Scientist: An arginine stands out from a strand of our target, the curli assembly protein CsgC from Pseudomonas matsuisoli.

The target is: MWLFGAPVMAAEAPRLSVQRLDDGAAEVQVCFARDRSERRYELLVTHRDLNGNRSQSRQRGTVAADGEGCPVQTRIGLKLGATLDVRLRWWQGAEEQPAIEQRLEGQQST

The starting nanobody is: QVKLQESGGGLVQPGESLTLSCAVSVRGITFDVLGWYRQAPGKQREMVASISNDGSIKYLDSVKGRFTVSRDNTKNTVKLQMNSLKPEDTAIYYCNAELYPRNNEIEYWGQGTQVTVSS

Folding the sequences together gives this model.
Amino acid sequence: MWLFGAPVMAAEAPRLSVQRLDDGAAEVQVCFARDRSERRYELLVTHRDLNGNRSQSRQRGTVAADGEGCPVQTRIGLKLGATLDVRLRWWQGAEEQPAIEQRLEGQQST
Amino acid sequence: QVKLQESGGGLVQPGESLTLSCAVSVRGITFDVLGWYRQAPGKQREMVASISNDGSIKYLDSVKGRFTVSRDNTKNTVKLQMNSLKPEDTAIYYCNAELYPRNNEIEYWGQGTQVTVSS
Repeated sequence: MWLFGAPVMAAEAPRLSVQRLDDGAAEVQVCFARDRSERRYELLVTHRDLNGNRSQSRQRGTVAADGEGCPVQTRIGLKLGATLDVRLRWWQGAEEQPAIEQRLEGQQST
Repeated sequence: QVKLQESGGGLVQPGESLTLSCAVSVRGITFDVLGWYRQAPGKQREMVASISNDGSIKYLDSVKGRFTVSRDNTKNTVKLQMNSLKPEDTAIYYCNAELYPRNNEIEYWGQGTQVTVSS
């Protein structure tokens, strides 16, 4: 029963895009639709090459209440035999939402 | 793409020295903080040393006076001189780089280099 206004609507999940590019790289993009709530996010990107070398980055930030946009847009090399694991944690206000994950493997052009 | 590559780890006797080096693969970026963390088996990763772009330096208390961190912005490297090594310094040592662009915090990690101090 509503006594004092509309219910708080669940935020739309951000869009995580991990796409292979023509030059043997991948693009990682995270975009948020406009929402009344502040959203927070943590993006963990783990790259492993054929030789077992591992690189990891973590980006954290916020999207203001009533804000929208793509706070992450980055390119990562992805040669044959390498893998890219991407994990996005995000919050609507204080509430952690289900994580979004994507994995991409390198391949030759053509 | 930013990659960090550690080198200089190895097996040494107590009281010996090692120099760790970390090369950062990107040009044209000056990181706000460069540093070293370590993780021993069964323990949480802990900060060992950090050096800010403004020259501020911080050390873990147990390594003060024995370890020295330095950075070279023209080569995009950070080094850790480790003197008077003890068995309790045994760990995987990780290079770390941090940026604080507007509304964001970004950090990068290397894969680590093993330092083992035997008795």

How do they meet?

Colleague: That arginine is R60, numbering each chain sequentially. The binder's CDR3 loop runs alongside, E105 and E107 pairing backbones and forming salt bridges with target R60 and R58. Every structure and binding verdict here comes from computation, not experiment.

Scientist: Starting with that as the working design, does N103R+E105L+Y108N make a worse binder?

Colleague: Yes, it is predicted to bind worse. No reliable pose emerges. Leucine cannot keep E105's salt bridge to target R60, and R103 adds positive charge nearby, so either may contribute.

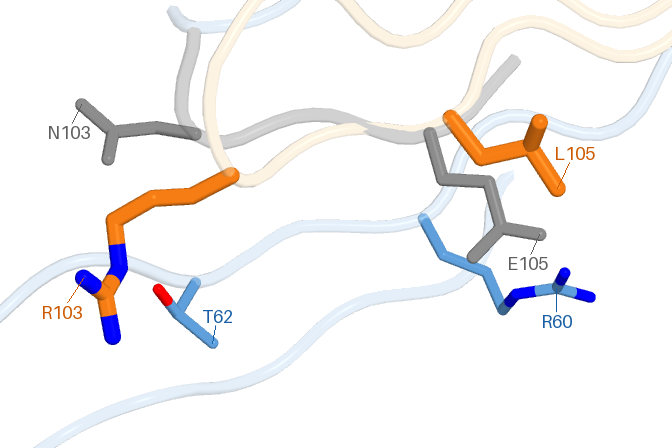
E105L and N103R overlaid on the earlier pose, with old side chains gray, new ones orange, and target R60 and T62 blue. The close-ups each come from a single predicted structure, whose polar contacts are dashed; some don't hold up in repeat predictions, and the text doesn't count them.

Scientist: Would you call N103T+I106V+Y108W stronger or weaker?

Colleague: Neither; predicted binding is comparable, so the working design stays. V106 still rests against target Q59 and W108 against target S57, suggesting some latitude in side-chain size.

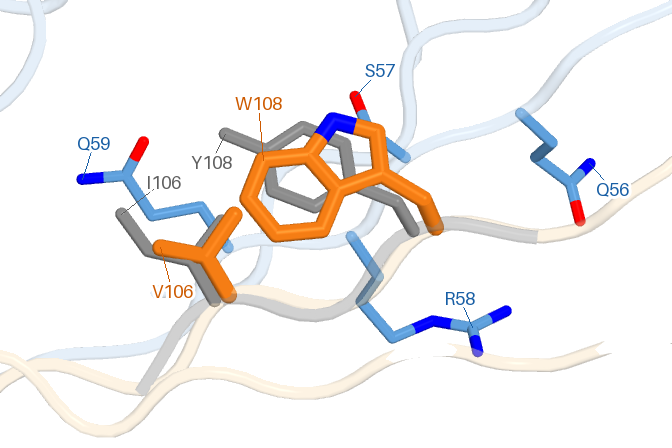
I106V and Y108W beside target S57 and Q59.

Scientist: Tell me whether N104P+E105D+E107D binds better or worse.

Colleague: Worse, by prediction, with no dependable pose. N104's hydrogen bond to target Y41 is probably lost, and the shorter aspartates may reach the target's arginines poorly despite keeping their charge.

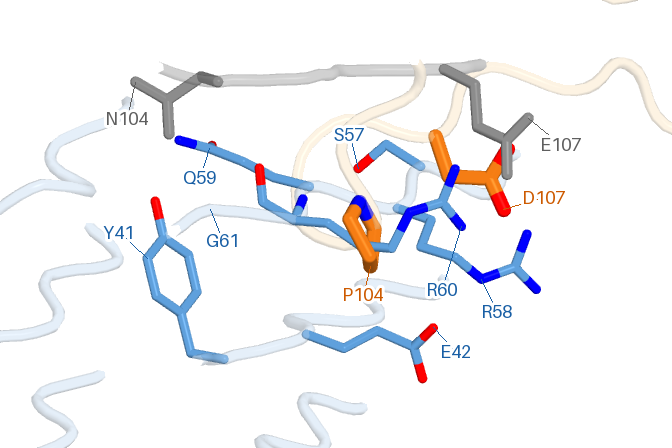
E107D and N104P on the earlier pose, near target Y41, R58 and R60.

Scientist: I'm considering ordering I106P+E107R+Y108W. Better or worse?

Colleague: Worse; predicted binding drops and placement is uncertain. R107 would face target R58 and R60 with like charge, while proline may distort the binder's pairing strand.

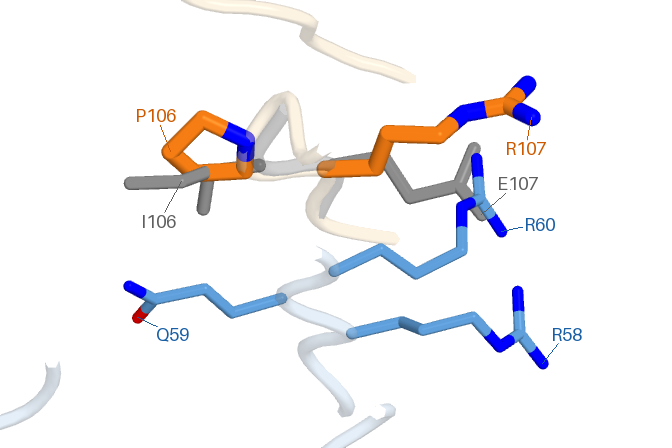
E107R and I106P on the earlier pose, near target R58, Q59 and R60.

Scientist: Is N103Q+E105N+I106P worse than the working design?

Colleague: Yes, it is modelled as worse, without a settled pose. N105 lacks the charge that attracts target R60, and proline again replaces the isoleucine lying against target Q59.

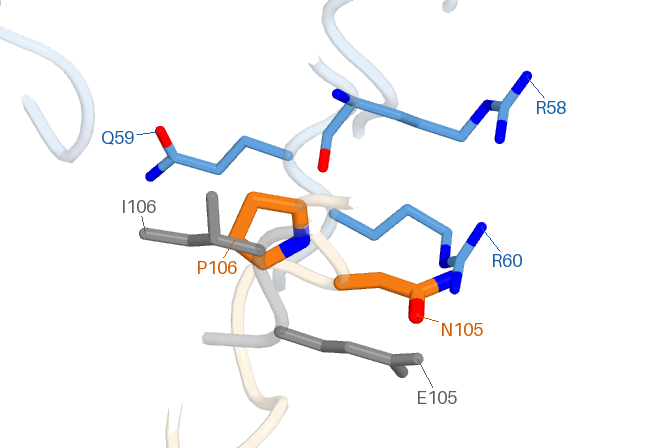
E105N and I106P on the earlier pose, near target Q59 and R60.

Scientist: Would N103A+I106L+Y108R be stronger or weaker?

Colleague: Weaker, in the prediction. Y108 lies against target S57, and arginine there might be unwelcome beside a positive strand, though no trustworthy pose confirms that.

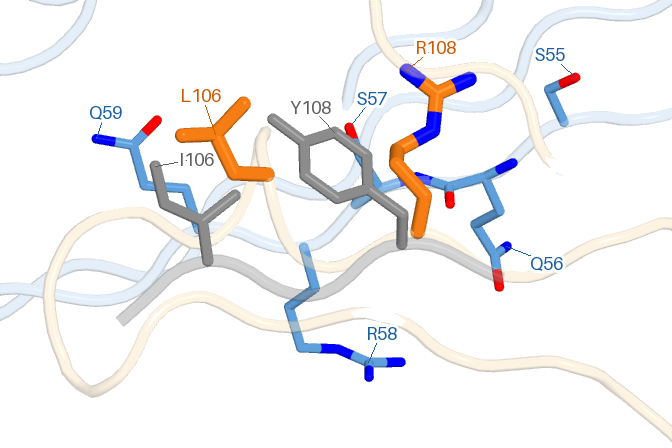
I106L and Y108R on the earlier pose, near target S57 and Q59.

Scientist: Does E105W+E107D+Y108Q leave binding better or worse?

Colleague: Worse, as computed, and the pose is unresolved. Removing one acid and shortening the other plausibly weakens attraction to target R58 and R60. The starting sequence remains the working design.

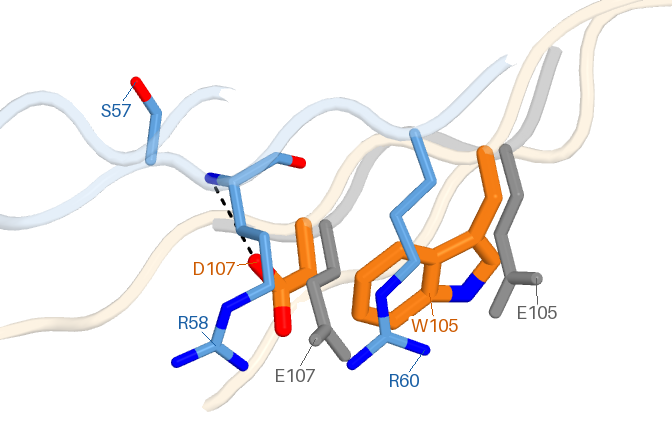
E107D and E105W beside target R58 and R60.

Scientist: If I order R27H+N103G+N104Y, should I expect better or worse?

Colleague: Better; predicted binding improves, and this becomes the working design. Binder position 104 trades a hydrogen bond to target Y41 for packing against target Q59, whose flat amide can suit an aromatic ring. G103 only grazes target G61 and T62, and H27 in CDR1 has no steady contact. No single swap can take the credit.

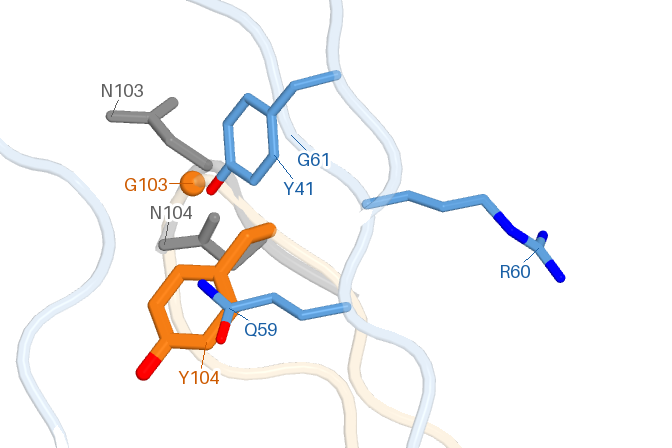
N104Y and N103G beside target Y41, Q59 and G61.

Scientist: Is the binder worse after H27R+S56R+Y104H?

Colleague: Yes, predicted binding is worse, with no clear pose. Histidine offers target Q59 a smaller ring, and the added arginines may disfavor a positive site, although neither replaces a steady contact.

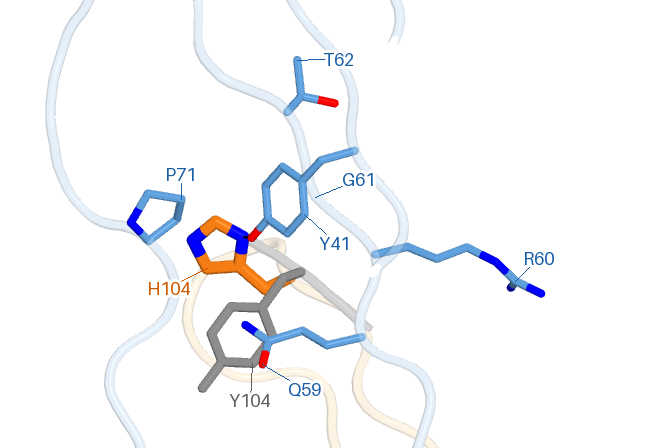
Y104H beside target Y41 and Q59.

Scientist: Would you call F31I+K58N+Y108G stronger or weaker?

Colleague: Stronger, as modelled, and all three carry forward. G108 only brushes target Q56 and S57, while binder Q1 gains packing on target S57 and hydrogen bonds to S57 and Q59. Removing the ring may make room for the binder's N-terminus. In exchange, Q1 loses its bond to target G77, and E107 loses its packing on target R58 and salt bridge to R60. Binder positions 31 and 58 make no steady contact.

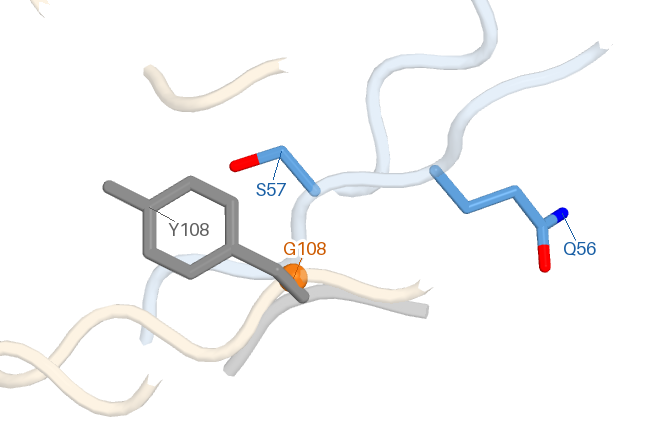
Y108G beside target Q56 and S57.

Scientist: Tell me whether the next step, I29F+S52A+L99R, is better or worse.

Colleague: Far worse, by prediction, with no reliable pose. None of the replaced residues steadily touches the target, so contacts don't explain it.

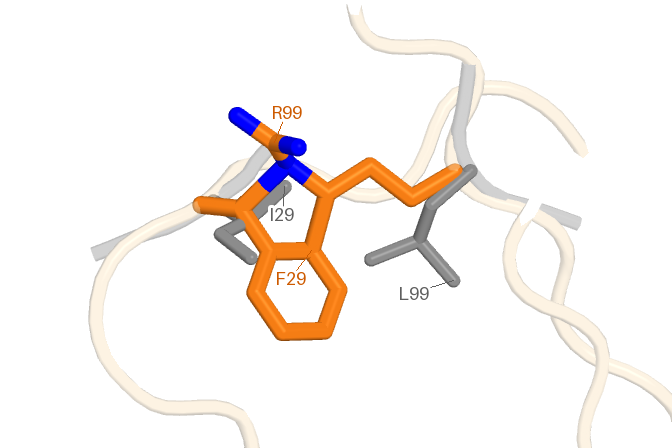
I29F and L99R on the earlier pose, with no target residue close enough to draw.

Scientist: Would H27R+S56R+Y104E be a better or worse variant to order?

Colleague: Worse; expected binding drops. E104 hydrogen-bonds to target Y41 and Q59 in place of tyrosine's packing, and binder Q1 and E105 lose packing too. Where H27 skims target R75, R27 brings like charges together. The new bonds apparently don't cover those costs.

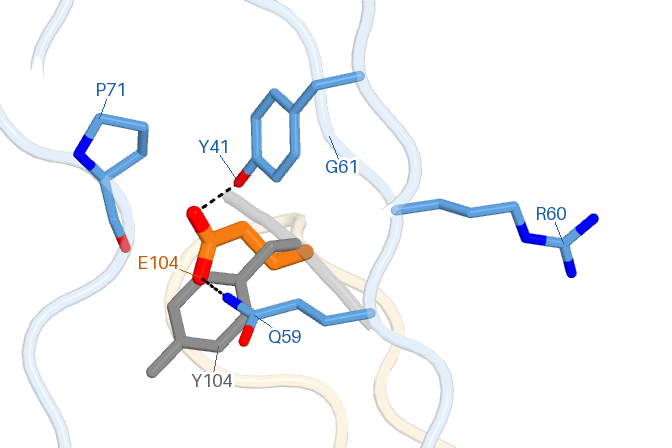
Y104E beside target Y41 and Q59.

Scientist: Does Y104N+I106A+E107N make a worse binder?

Colleague: Yes, far worse in the prediction, with placement unresolved. Both side chains resting on target Q59 shrink, and an acid beside target R58 disappears, probably costing packing and attraction together.

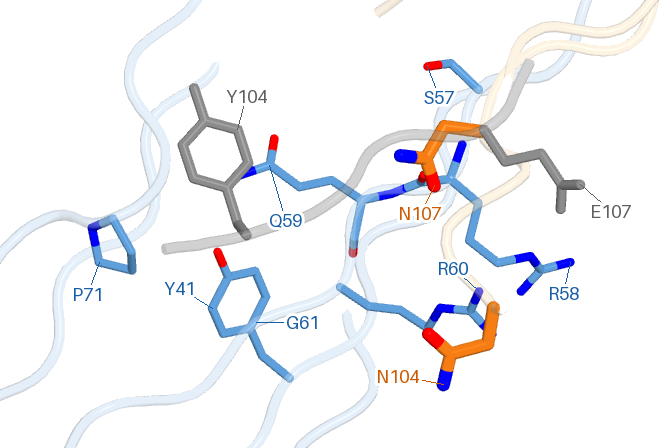
Y104N and E107N on the earlier pose, near target R58 and Q59.

Scientist: With D54G+E98V+P101G, is it stronger or weaker?

Colleague: Stronger, as computed, making this the working design. None of these positions steadily contacts the target before or after, but binder G103 gains a backbone hydrogen bond with target T62. Perhaps a freer loop extends the strand pairing, though the swaps' roles can't be separated.

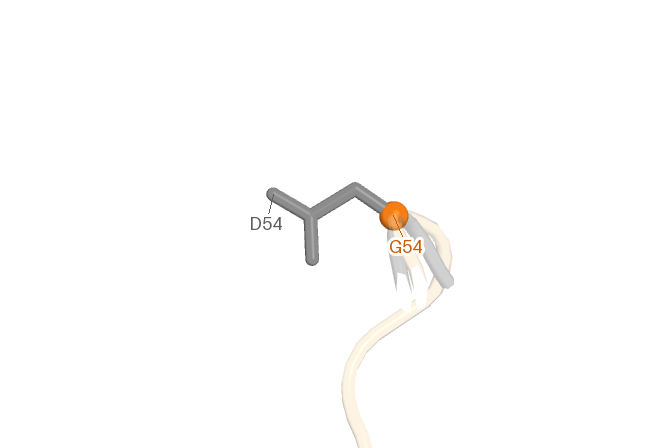
D54G, with no target residue close enough to draw.

Scientist: Does G103S+Y104K+I106L leave binding better or worse?

Colleague: Far worse, by prediction, and without a convincing pose. Lysine replaces the ring on target Q59 with positive charge near target R60, and serine may restrict the backbone that meets target T62.

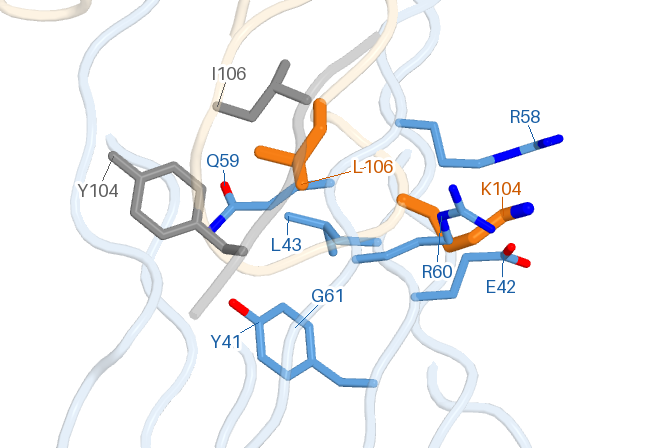
Y104K and I106L on the earlier pose, near target Y41, Q59 and R60.

Scientist: I'm weighing an order of I29F+N58I+Y104H. Better or worse?

Colleague: Far worse; predicted binding falls sharply and the pose is uncertain. Of the replaced residues, only Y104 has a steady contact, with target Q59, but indirect effects from the others remain possible.

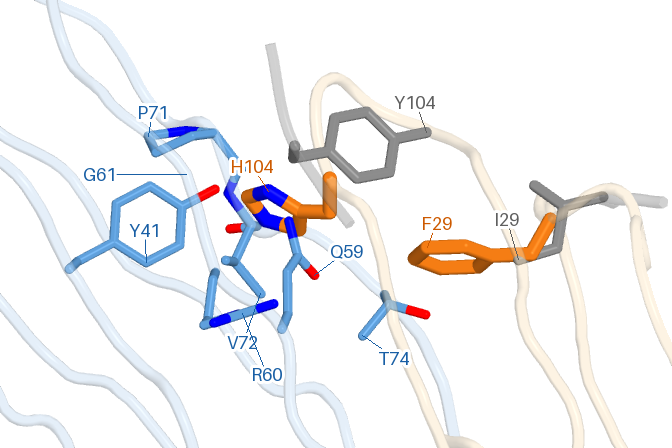
Y104H and I29F on the earlier pose, near target Y41, Q59 and T74.

Scientist: Is Y104P+E105D+E107Q worse than the working design?

Colleague: Yes, it is modelled as far worse, with no settled placement. Possible causes are losing the aromatic ring on target Q59, shortening the acid that reaches target R60, and neutralizing the one beside target R58.

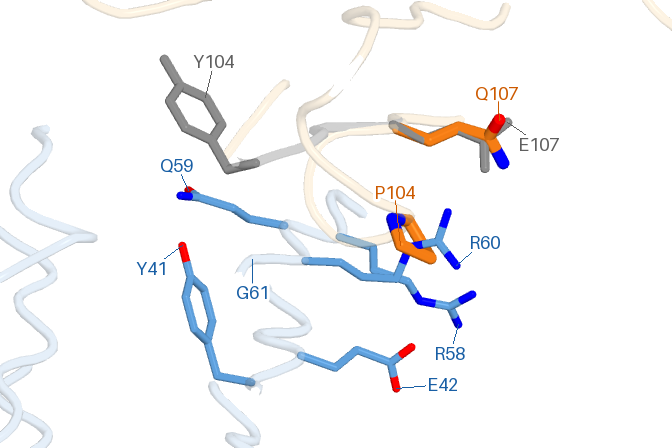
E107Q and Y104P on the earlier pose, near target R58, Q59 and R60.

Scientist: Would G103L+Y104M+G108S be stronger or weaker?

Colleague: Much weaker, by prediction. L103 keeps the backbone bond to target T62, M104 still lies against target Q59, and S108 gains packing and a hydrogen bond with target S57. However, binder Q1 loses both with that same serine. S108 may displace it, although contacts hardly explain so large a drop.

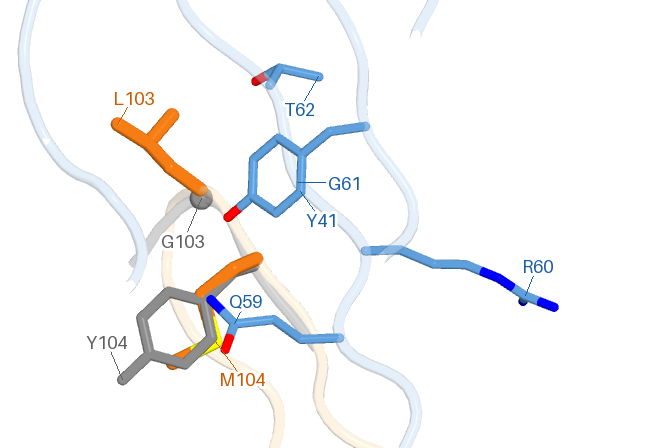
Y104M and G103L beside target Q59 and T62.

Scientist: Tell me whether G103Y+Y104F+E105D binds better or worse.

Colleague: Far worse, as computed, with no dependable pose. Bulk replaces glycine beside target T62, the binder's ring at 104 loses its hydroxyl, and aspartate shortens the reach to target R60. Any could matter.

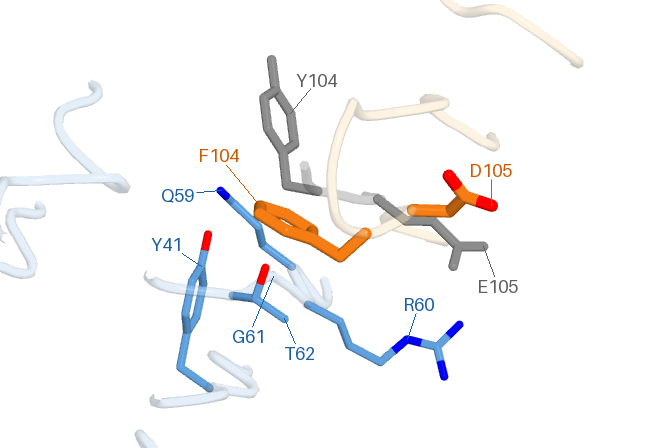
Y104F and E105D on the earlier pose, near target Y41, Q59 and R60.

Scientist: Which design comes out best overall?

Colleague: The one combining R27H+N103G+N104Y, F31I+K58N+Y108G and D54G+E98V+P101G. It is predicted to bind far better than the start, with moderate confidence in its interface.

Its sequence is: QVKLQESGGGLVQPGESLTLSCAVSVHGITIDVLGWYRQAPGKQREMVASISNGGSINYLDSVKGRFTVSRDNTKNTVKLQMNSLKPEDTAIYYCNAVLYGRGYEIEGWGQGTQVTVSS

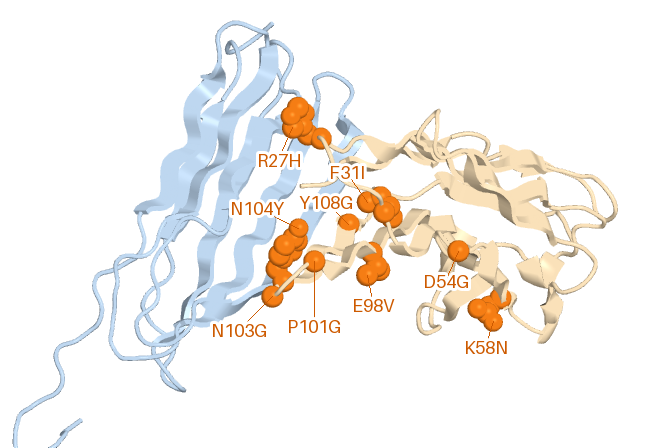
The final complex, with the target pale blue, the binder pale orange, and side chains that differ from the start as orange spheres.

Scientist: So what does this target want from a binder?

Colleague: The predictions favor a partner strand: binder G103, E105, E107, W109 and Q111 pair backbones with target T62, R60, R58, Q56 and R54, respectively. The binder's N-terminus adds a second patch, with Q1 against target V45, S57 and T74, and K3 against target H47 and I76.

For side chains, they favor glutamate at 105 to reach target R60, glutamate at 107, and tyrosine at 104 with a beta-branched residue at 106 against target Q59. Glycines at 103 and 108 accompany gains, perhaps by supplying flexibility and room. They disfavor prolines in the pairing strand, shortened or neutralized acids at 105 and 107, and added positive charge near the target's arginines. Because every step combines swaps, each preference remains an inference.